The target is a type III chaperone from Vibrio.

Target sequence: MANGFITSLLTDFASRCQLEPLVFDEDDCCHLLVEQNTAITIRAQEDRVTLIGLISGNKPSADILHQHMKDALTQGSPAVCWEEETGYIGFIHLPQQLLTASFFDESFANFIEWLKSANTQEVTNKTTEVPETNTTHFSTLRV

Starting nanobody (VHH), numbered sequentially along its chain: EVQLVESGGGLVQAGGSLRLSCVASGIGIGLLILAWYRQPPGNERDWVATIRGDETRYADSVKGRFTVSRDNAKNTLYLQMNSLEPEDTATYYCWDFFRDIWGQGTLVTVSS

Structure prediction before any mutation:
């Protein structure tokens, strides 16, 4: 159940992105399609917000899963989960006591870039390096 | 407000085909992780098939016979069941991963 702080965080996020207001549904989820190809779910919980994204591909090896766990522990990177029924999912918890507008915006952007990288590694070889890097704002969001 | 409603169940002879539908309301279906489960009489629910984005997954028992798909314009999830066997007799449910909600189910009976 989303509290007022987390609800306002989502509303303010949508405003900063110049979008129609985003709201959590009855089950405290907001589903987004970023840049027409990256599906992300924002889930509100009592004391945190969770970003959830889909990673394409077959069952990852135990070594890949273990490395993701270590990265999450040591670097705060997103974690992953595999289930035969639901597939390969990446996620990160954002504790409420850390949530500012800037922290949320940075975390969301970083999660998108992490998810894109995870999808490339699980499906194909790494893509060619992008010529330049910048903080990319979302170009398209869909409910 | 978000609801899943299954339809298309019925009585069919072994070897026959049947297509189930699950209509979602209150949310667009294209970004969800959706699955079909079935509950044979007197047994637990068993996973059948899942669709997420353009990816599909199937239980071994139905691979090659069943196909899950969706139509975003109609906001509907489908399960095409071919080469039906009496063991496929069950109440079929659609399920939404993120909300952990189920439809009311539609009964499929396969007679020998």
């Amino acid at each position: 159940m989303a509290n007022g702080f987390i609800t306002s965080l989502l509303t303010d996020f949508a405003s900063r992105c110049q979008l129609e207001p985003l709201v959590f549904d009855e089950d405290d989820c907001c589903h987004l399609l970023v840049e027409q190809n990256t599906a992300i779910t924002i889930r509100a919980q009592e004391d945190r917000v969770t970003l959830i994204g889909l990673i394409s591909g077959n069952k990852p090896s135990a070594d890949i899963l273990h490395q993701h766990m270590k990265d999450a522990l040591t670097q705060g990177s997103p974690a992953v989960c595999w289930e035969e029924e639901t597939g390969y999912i990446g996620f990160i918890h954002l504790p409420q006591q850390l949530l500012t507008a800037s922290f949320f915006d940075e975390s969301f952007a970083n999660f998108i870039e992490w998810l894109k990288s995870a999808n490339t590694q699980e499906v194909t070889n790494k893509t060619t390096e992008v010529p330049e890097t910048n903080t990319t704002h979302f170009s398209t969001l869909r409910v | 407000e978000v609801q899943l409603v299954e339809s298309g169940g019925g009585l069919v002879q072994a070897g026959g085909s049947l297509r189930l539908s699950c209509v979602a309301s209150g949310i667009g279906i294209g970004l969800l992780i959706l699955a079909w489960y079935r509950q044979p009489p007197g047994n637990e629910r068993d996973w059948v098939a899942t669709i997420r984005g353009d990816e599909t997954r199937y239980a071994d028992s139905v691979k090659g016979r069943f196909t899950v798909s969706r139509d975003n314009a109609k906001n509907t999830l489908y399960l095409q069941m071919n080469s039906l066997e009496p063991e496929d007799t069950a109440t079929y449910y659609c399920w939404d991963f993120f909300r952990d909600i189920w439809g009311q189910g539609t009964l499929v009976t396969v007679s020998s």

All structures and binding outcomes here are computed predictions, not measurements.

Does swapping the nanobody's Phe97 to Lys and Phe98 to Trp, both in CDR3, improve recognition of the target?

Result: No, predicted recognition worsens. One aromatic ring gives way to a positive charge and the other grows larger. Neither the starting design nor this variant can be placed reliably on the target, so contacts cannot explain the difference. The swaps are dropped.

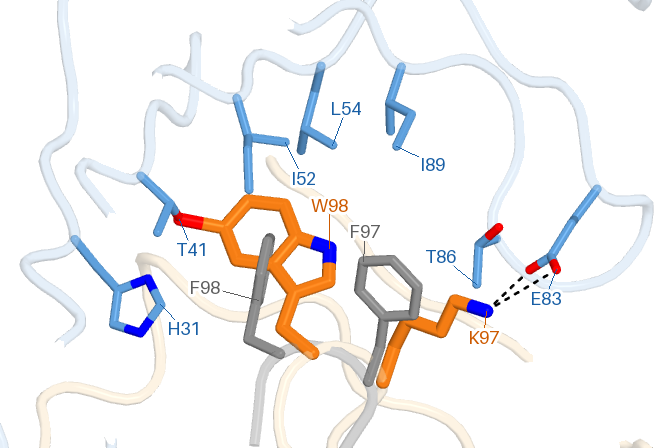
Phe97 to Lys and Phe98 to Trp near target His31, Thr41, Ile52 and Thr86, with old side chains gray, new ones orange and target residues blue. Here and below, any dashes link polar atoms that lie close in one sampled model; the text counts only contacts that most of the models share.

Do Arg57 to Tyr in CDR2 and Arg99 to Lys in CDR3 favour or disfavour binding?

Result: They disfavour predicted binding, and the starting design stays. The first swap trades a positive charge for an aromatic ring, while the second keeps its charge. The binding position remains too uncertain to say why this hurts.

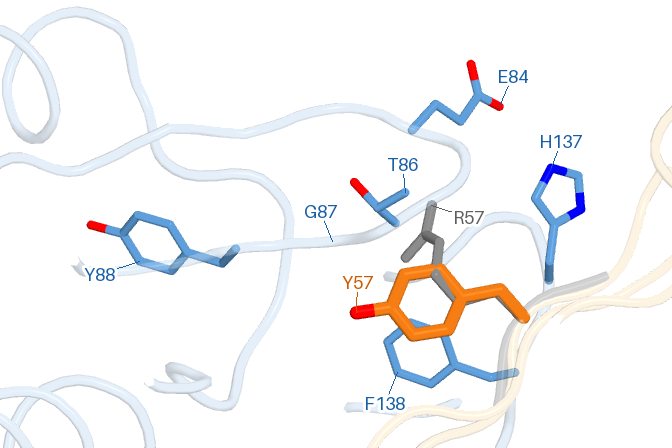
Arg57 to Tyr near target Glu84, Thr86, Gly87 and Tyr88, with the old binder laid onto the new pose.

Is a variant with Ile33 to Leu in CDR1 and Arg52 to Ile in CDR2 at least as good as the starting design?

Result: No, it is predicted to fall short and is set aside. It reshapes one hydrophobic side chain and replaces a long hydrogen-bond donor with a nonpolar branch, again with no dependable contacts to interpret.

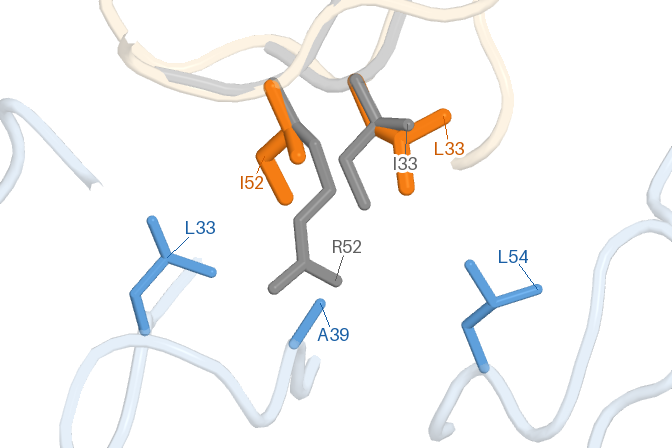
Ile33 to Leu and Arg52 to Ile near target Leu33, Ala39 and Leu54, with the old binder laid onto the new pose.

Is there any binding benefit from Arg52 to Leu and Glu55 to Ser?

Result: None; the pair is a predicted liability. Removing these opposite charges from CDR2 still leaves the nanobody without a well-defined place on the target, and the starting design is kept.

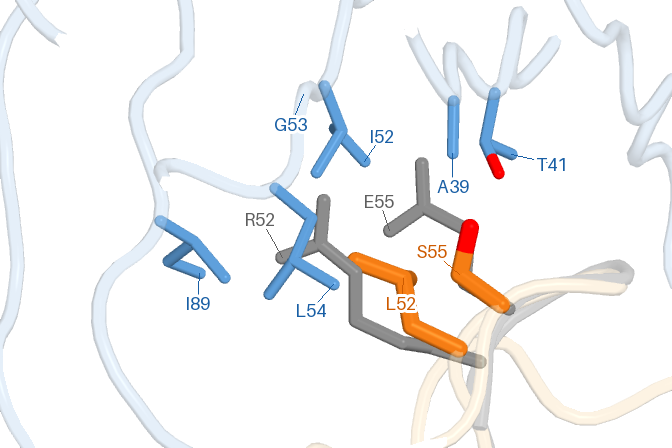
Arg52 to Leu and Glu55 to Ser near target Ala39, Thr41, Ile52 and Leu54, with the old binder laid onto the new pose.

Do Leu31 to Ile in CDR1 and Phe98 to Tyr in CDR3 confer improved recognition?

Result: No, modelled recognition worsens, so neither is kept. The swaps only move a branch point and add a hydroxyl, but without a trustworthy complex their cost cannot be traced.

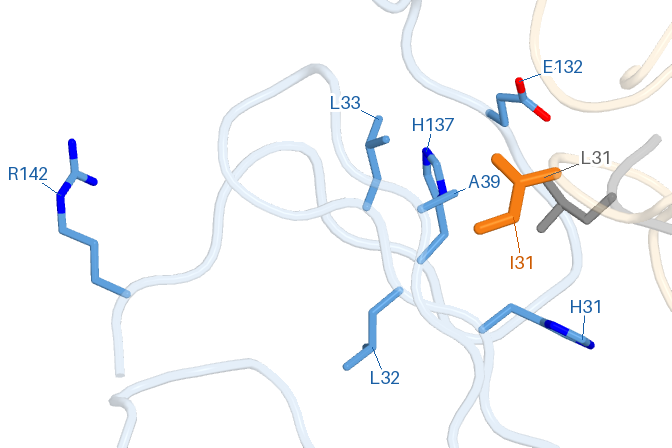
Leu31 to Ile near target His31, Leu32, Leu33 and Ala39.

Is binding favoured or disfavoured by Gly30 to Asp in CDR1 together with Arg99 to Tyr in CDR3?

Result: Predicted binding is strongly favoured, and this becomes the best design so far. The nanobody now takes a definite position. Its Tyr99 hydrogen-bonds to target Asp25 and His31 and rests against both, as well as Asp27 and Cys29. A ring tipped with a hydroxyl plausibly suits this polar patch by offering packing and hydrogen bonding together. Binder Asp30 makes no consistent target contact, but the swaps arrive together, so the gain belongs to the pair.

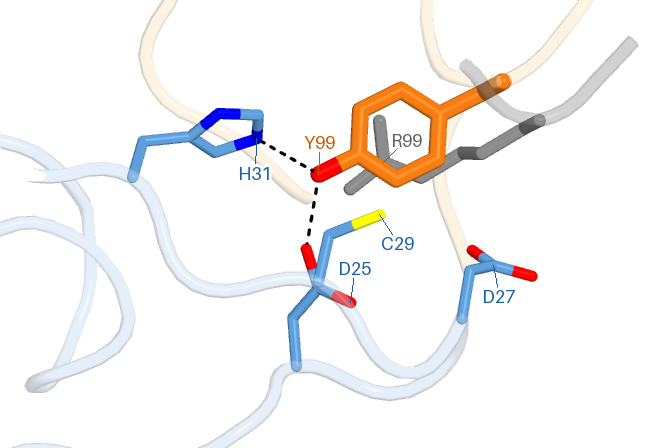
Arg99 to Tyr near target Asp25, Asp27, Cys29 and His31.

Does adding Gly53 to Pro in CDR2 and Phe98 to Trp in CDR3 give a binder at least as good as the best design so far?

Result: Yes, it is predicted to surpass it, and both swaps carry forward. Where Gly53 had no lasting contact, Pro53 sits against the hydrophobic target residues Ala39 and Leu54, and it may also stiffen the loop. Trp98 lies against target His31, Thr41 and Ile52 as Phe98 did, though a backbone hydrogen bond to target Arg43 goes.

Nearby, binder Asp54 gains contact with target Leu54 and a hydrogen bond to Ser56. Binder Arg57 replaces Arg52 against target Gly87, and binder Ile33 leaves target Leu54 and Thr86. Trp98 also appeared in the unsuccessful first variant, a reminder that a losing pair need not condemn each member.

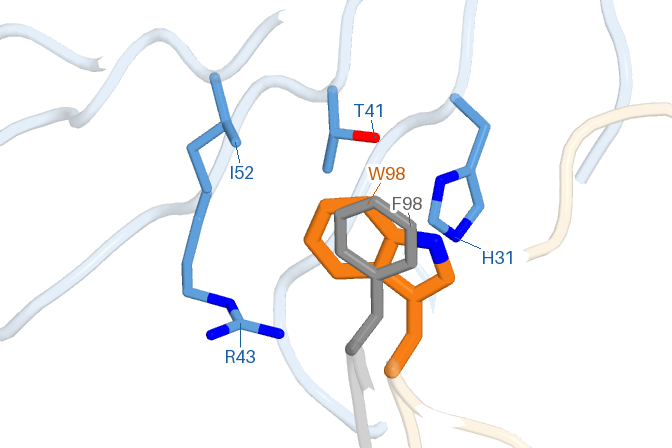
Phe98 to Trp near target His31, Thr41, Arg43 and Ile52.

Does binding benefit from Asp54 to Glu and Glu55 to Gln in CDR2?

Result: No, they are a computed liability and are discarded. Asp54 touched target Leu54 and hydrogen-bonded to Ser56, while Glu55 hydrogen-bonded to the backbone of target Gly57. Their replacements only graze this stretch. Hydrogen bonds depend on reach and orientation, which may be why such conservative swaps matter.

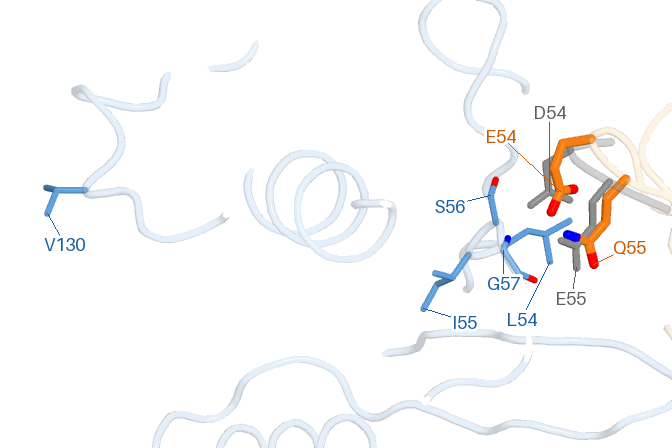
Asp54 to Glu and Glu55 to Gln near target Leu54, Ile55, Ser56 and Gly57.

Does recognition improve with Asp96 to Arg and Tyr99 to Arg in CDR3?

Result: Yes, predicted recognition improves, and both are kept. Asp96 had no regular partner, whereas Arg96 forms a salt bridge with target Asp27. Arg99 gives up tyrosine's hydrogen bonds to target Asp25 and His31 for salt bridges with Asp27 and Asp28 and a hydrogen bond to the Glu26 backbone. Binder Val2 also gains packing and a backbone hydrogen bond with target Glu26, and binder Ile27 meets target Asp25.

Positive charge probably complements this acidic run. Yet the starting design also had Arg99, so that residue alone is not enough to settle the complex.

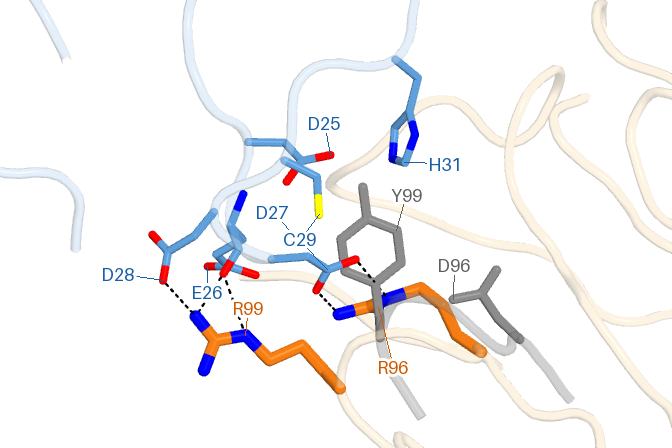
Asp96 to Arg and Tyr99 to Arg near target Asp25, Glu26, Asp27 and Asp28.

Does Gly28 to Ser in CDR1 favour or disfavour binding?

Result: It favours predicted binding and joins the best design so far. Neither residue holds a contact with the target. Elsewhere, binder Ile27 comes against target Asp27, and binder Val2 loses its backbone hydrogen bond to target Glu26. Serine is less flexible than glycine and may help shape the loop, though the contacts do not establish this.

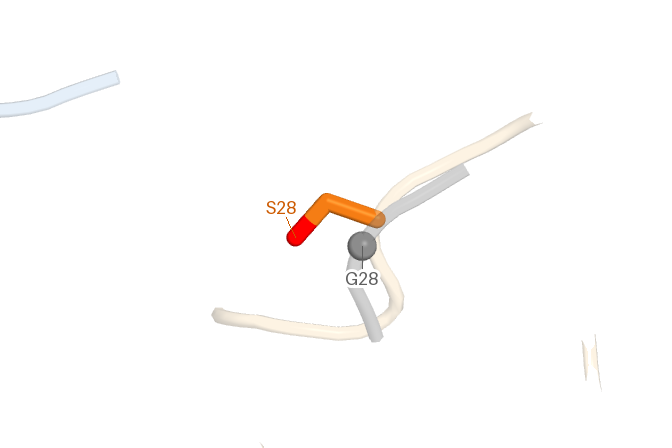
Gly28 to Ser, with no target residue close enough to be drawn.

Can a variant with Gly26 to Trp and Leu32 to Glu, both in CDR1, at least match the best design so far?

Result: No, its predicted binding falls short, and it is dropped. Trp26, like the glycine, only brushes target Glu26. Glu32 keeps leucine's contact with target His31 and adds a hydrogen bond to it, but brings negative charge close to target Asp25.

Binder Glu1 and Val2 gain backbone hydrogen bonds to target Glu26, and binder Arg96 gains a salt bridge with target Asp25, while binder Val2, Ile27 and Trp98 lose packing along the acidic run. Repulsion and looser packing may outweigh the added bonds.

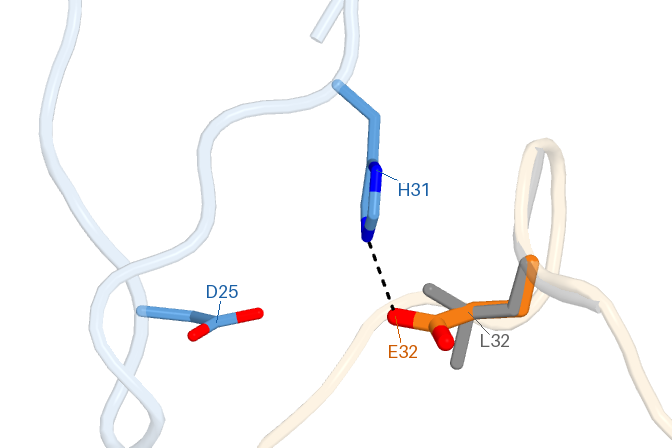
Leu32 to Glu near target Asp25 and His31.

Is there any binding benefit from Asp30 to Gln in CDR1?

Result: Neither benefit nor harm is predicted, so Asp30 stays. In the best design so far it forms a salt bridge with target Arg142, whereas Gln30 finds no lasting partner. That bridge seems to contribute little.

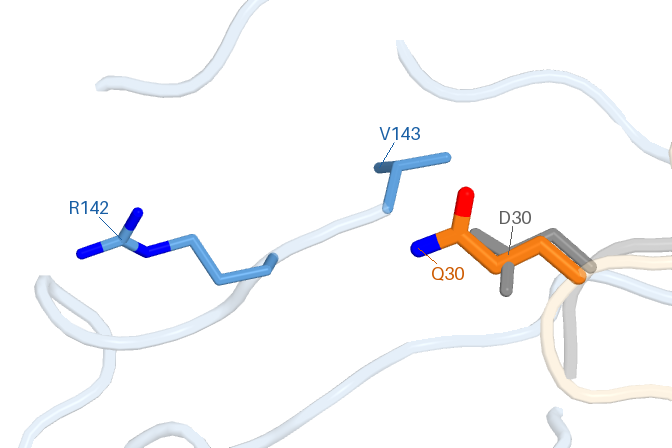
Asp30 to Gln near target Arg142 and Val143.

Do Leu31 to Tyr in CDR1 and Thr50 to Ser in CDR2 improve recognition?

Result: No, computed recognition worsens, and neither is adopted. Binder Leu31 nestles against target His31, Leu32 and Leu33, but Tyr31 touches only Leu33. Ser50 preserves threonine's hydrogen bond to the target Glu85 backbone. Binder Asp54, Glu55 and Trp95 also lose their respective contacts with target Leu54, Gly57 and Thr86. The bulky ring may fit poorly and shift the interface, although the loss of threonine's methyl group could contribute.

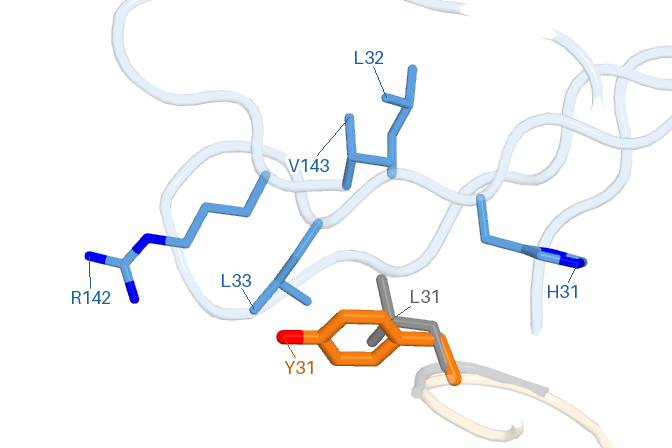
Leu31 to Tyr near target His31, Leu32 and Leu33.

Do Arg52 to Ser and Pro53 to Gly in CDR2 favour or disfavour binding?

Result: They strongly disfavour predicted binding and are rejected. Arg52 lay against target Leu54 and hydrogen-bonded to the backbones of Ile55, Thr86 and Tyr88, while Pro53 covered target Ala39 and Leu54. With both replaced, the nanobody has no reliable placement. Serine is probably too short to span those backbone groups. An earlier design held its position with Gly53, which points toward Arg52, but no variant isolates it.

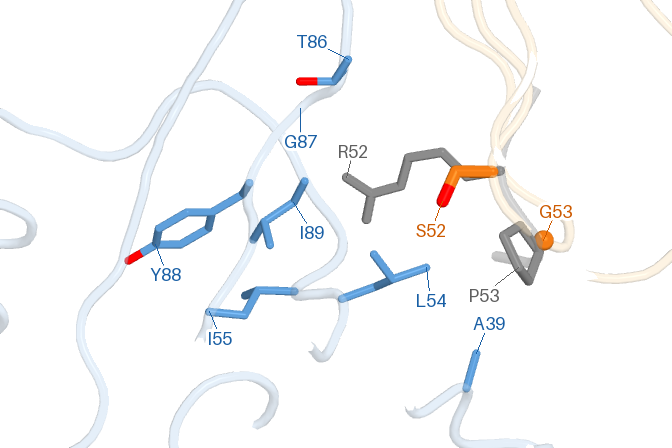
Arg52 to Ser and Pro53 to Gly near target Ala39, Leu54, Ile55, Thr86 and Tyr88, with the variant laid onto the earlier design's pose.

Is a variant with Asp30 to Trp in CDR1 and Asp54 to Asn in CDR2 at least as good as the best design so far?

Result: Yes, it roughly matches it in predicted binding, though it does not replace it. Trp30 trades the salt bridge for packing against target Leu33, Arg142 and Val143. Asn54 loses contact with target Leu54 but keeps the hydrogen bond to Ser56, perhaps because it has aspartate's length. The swaps may each be neutral, or they may offset one another.

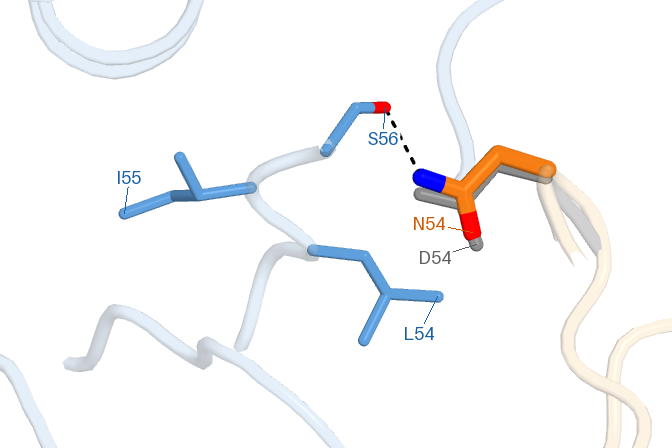
Asp54 to Asn near target Leu54, Ile55 and Ser56.

The best design overall carries Gly28 to Ser, Gly30 to Asp, Gly53 to Pro, Asp96 to Arg and Phe98 to Trp, with position 99 back at arginine. It has a confidently modelled interface and is predicted to bind far better than the start.

Final sequence: EVQLVESGGGLVQAGGSLRLSCVASGISIDLLILAWYRQPPGNERDWVATIRPDETRYADSVKGRFTVSRDNAKNTLYLQMNSLEPEDTATYYCWRFWRDIWGQGTLVTVSS

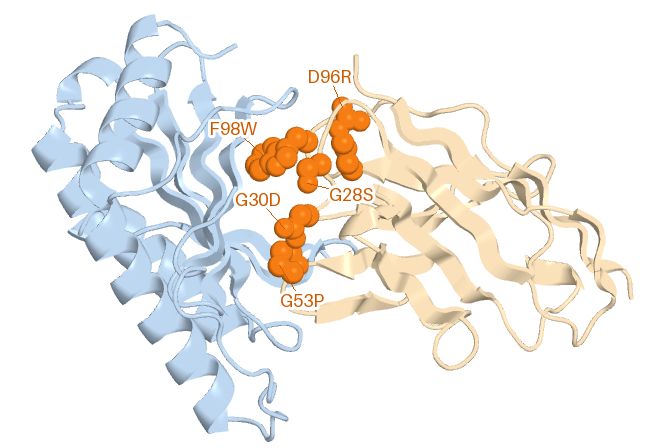
The whole final complex, with the target pale blue, the binder pale orange and side chains that differ from the start as orange spheres.

Against this target, the predictions favour a positively charged CDR3, with binder Arg96 and Arg99 facing the acidic run from target Asp25 to Asp28. Aromatic side chains supply packing alongside them: binder Trp98 against a surface including target Thr41, Arg43 and Ile52, and binder Trp95 and Phe97 against target Thr86.

In CDR2, they favour the long hydrogen-bond donor Arg52 reaching the target backbone, with Pro53 against target Ala39 and Leu54. A short polar side chain at binder position 54 appears to suit target Ser56, as binder Glu55 suits the backbone of target Gly57. In CDR1, they favour serine over glycine at position 28 and leucines at 31 and 32 against target His31, while binder position 30 tolerates varied chemistry.

The changes to avoid, each inferred from paired swaps, are stripping back binder Arg52 and Pro53, lengthening Asp54 while neutralising Glu55, placing a bulky ring at position 31, and putting a negative charge at position 32 beside the target's acidic run.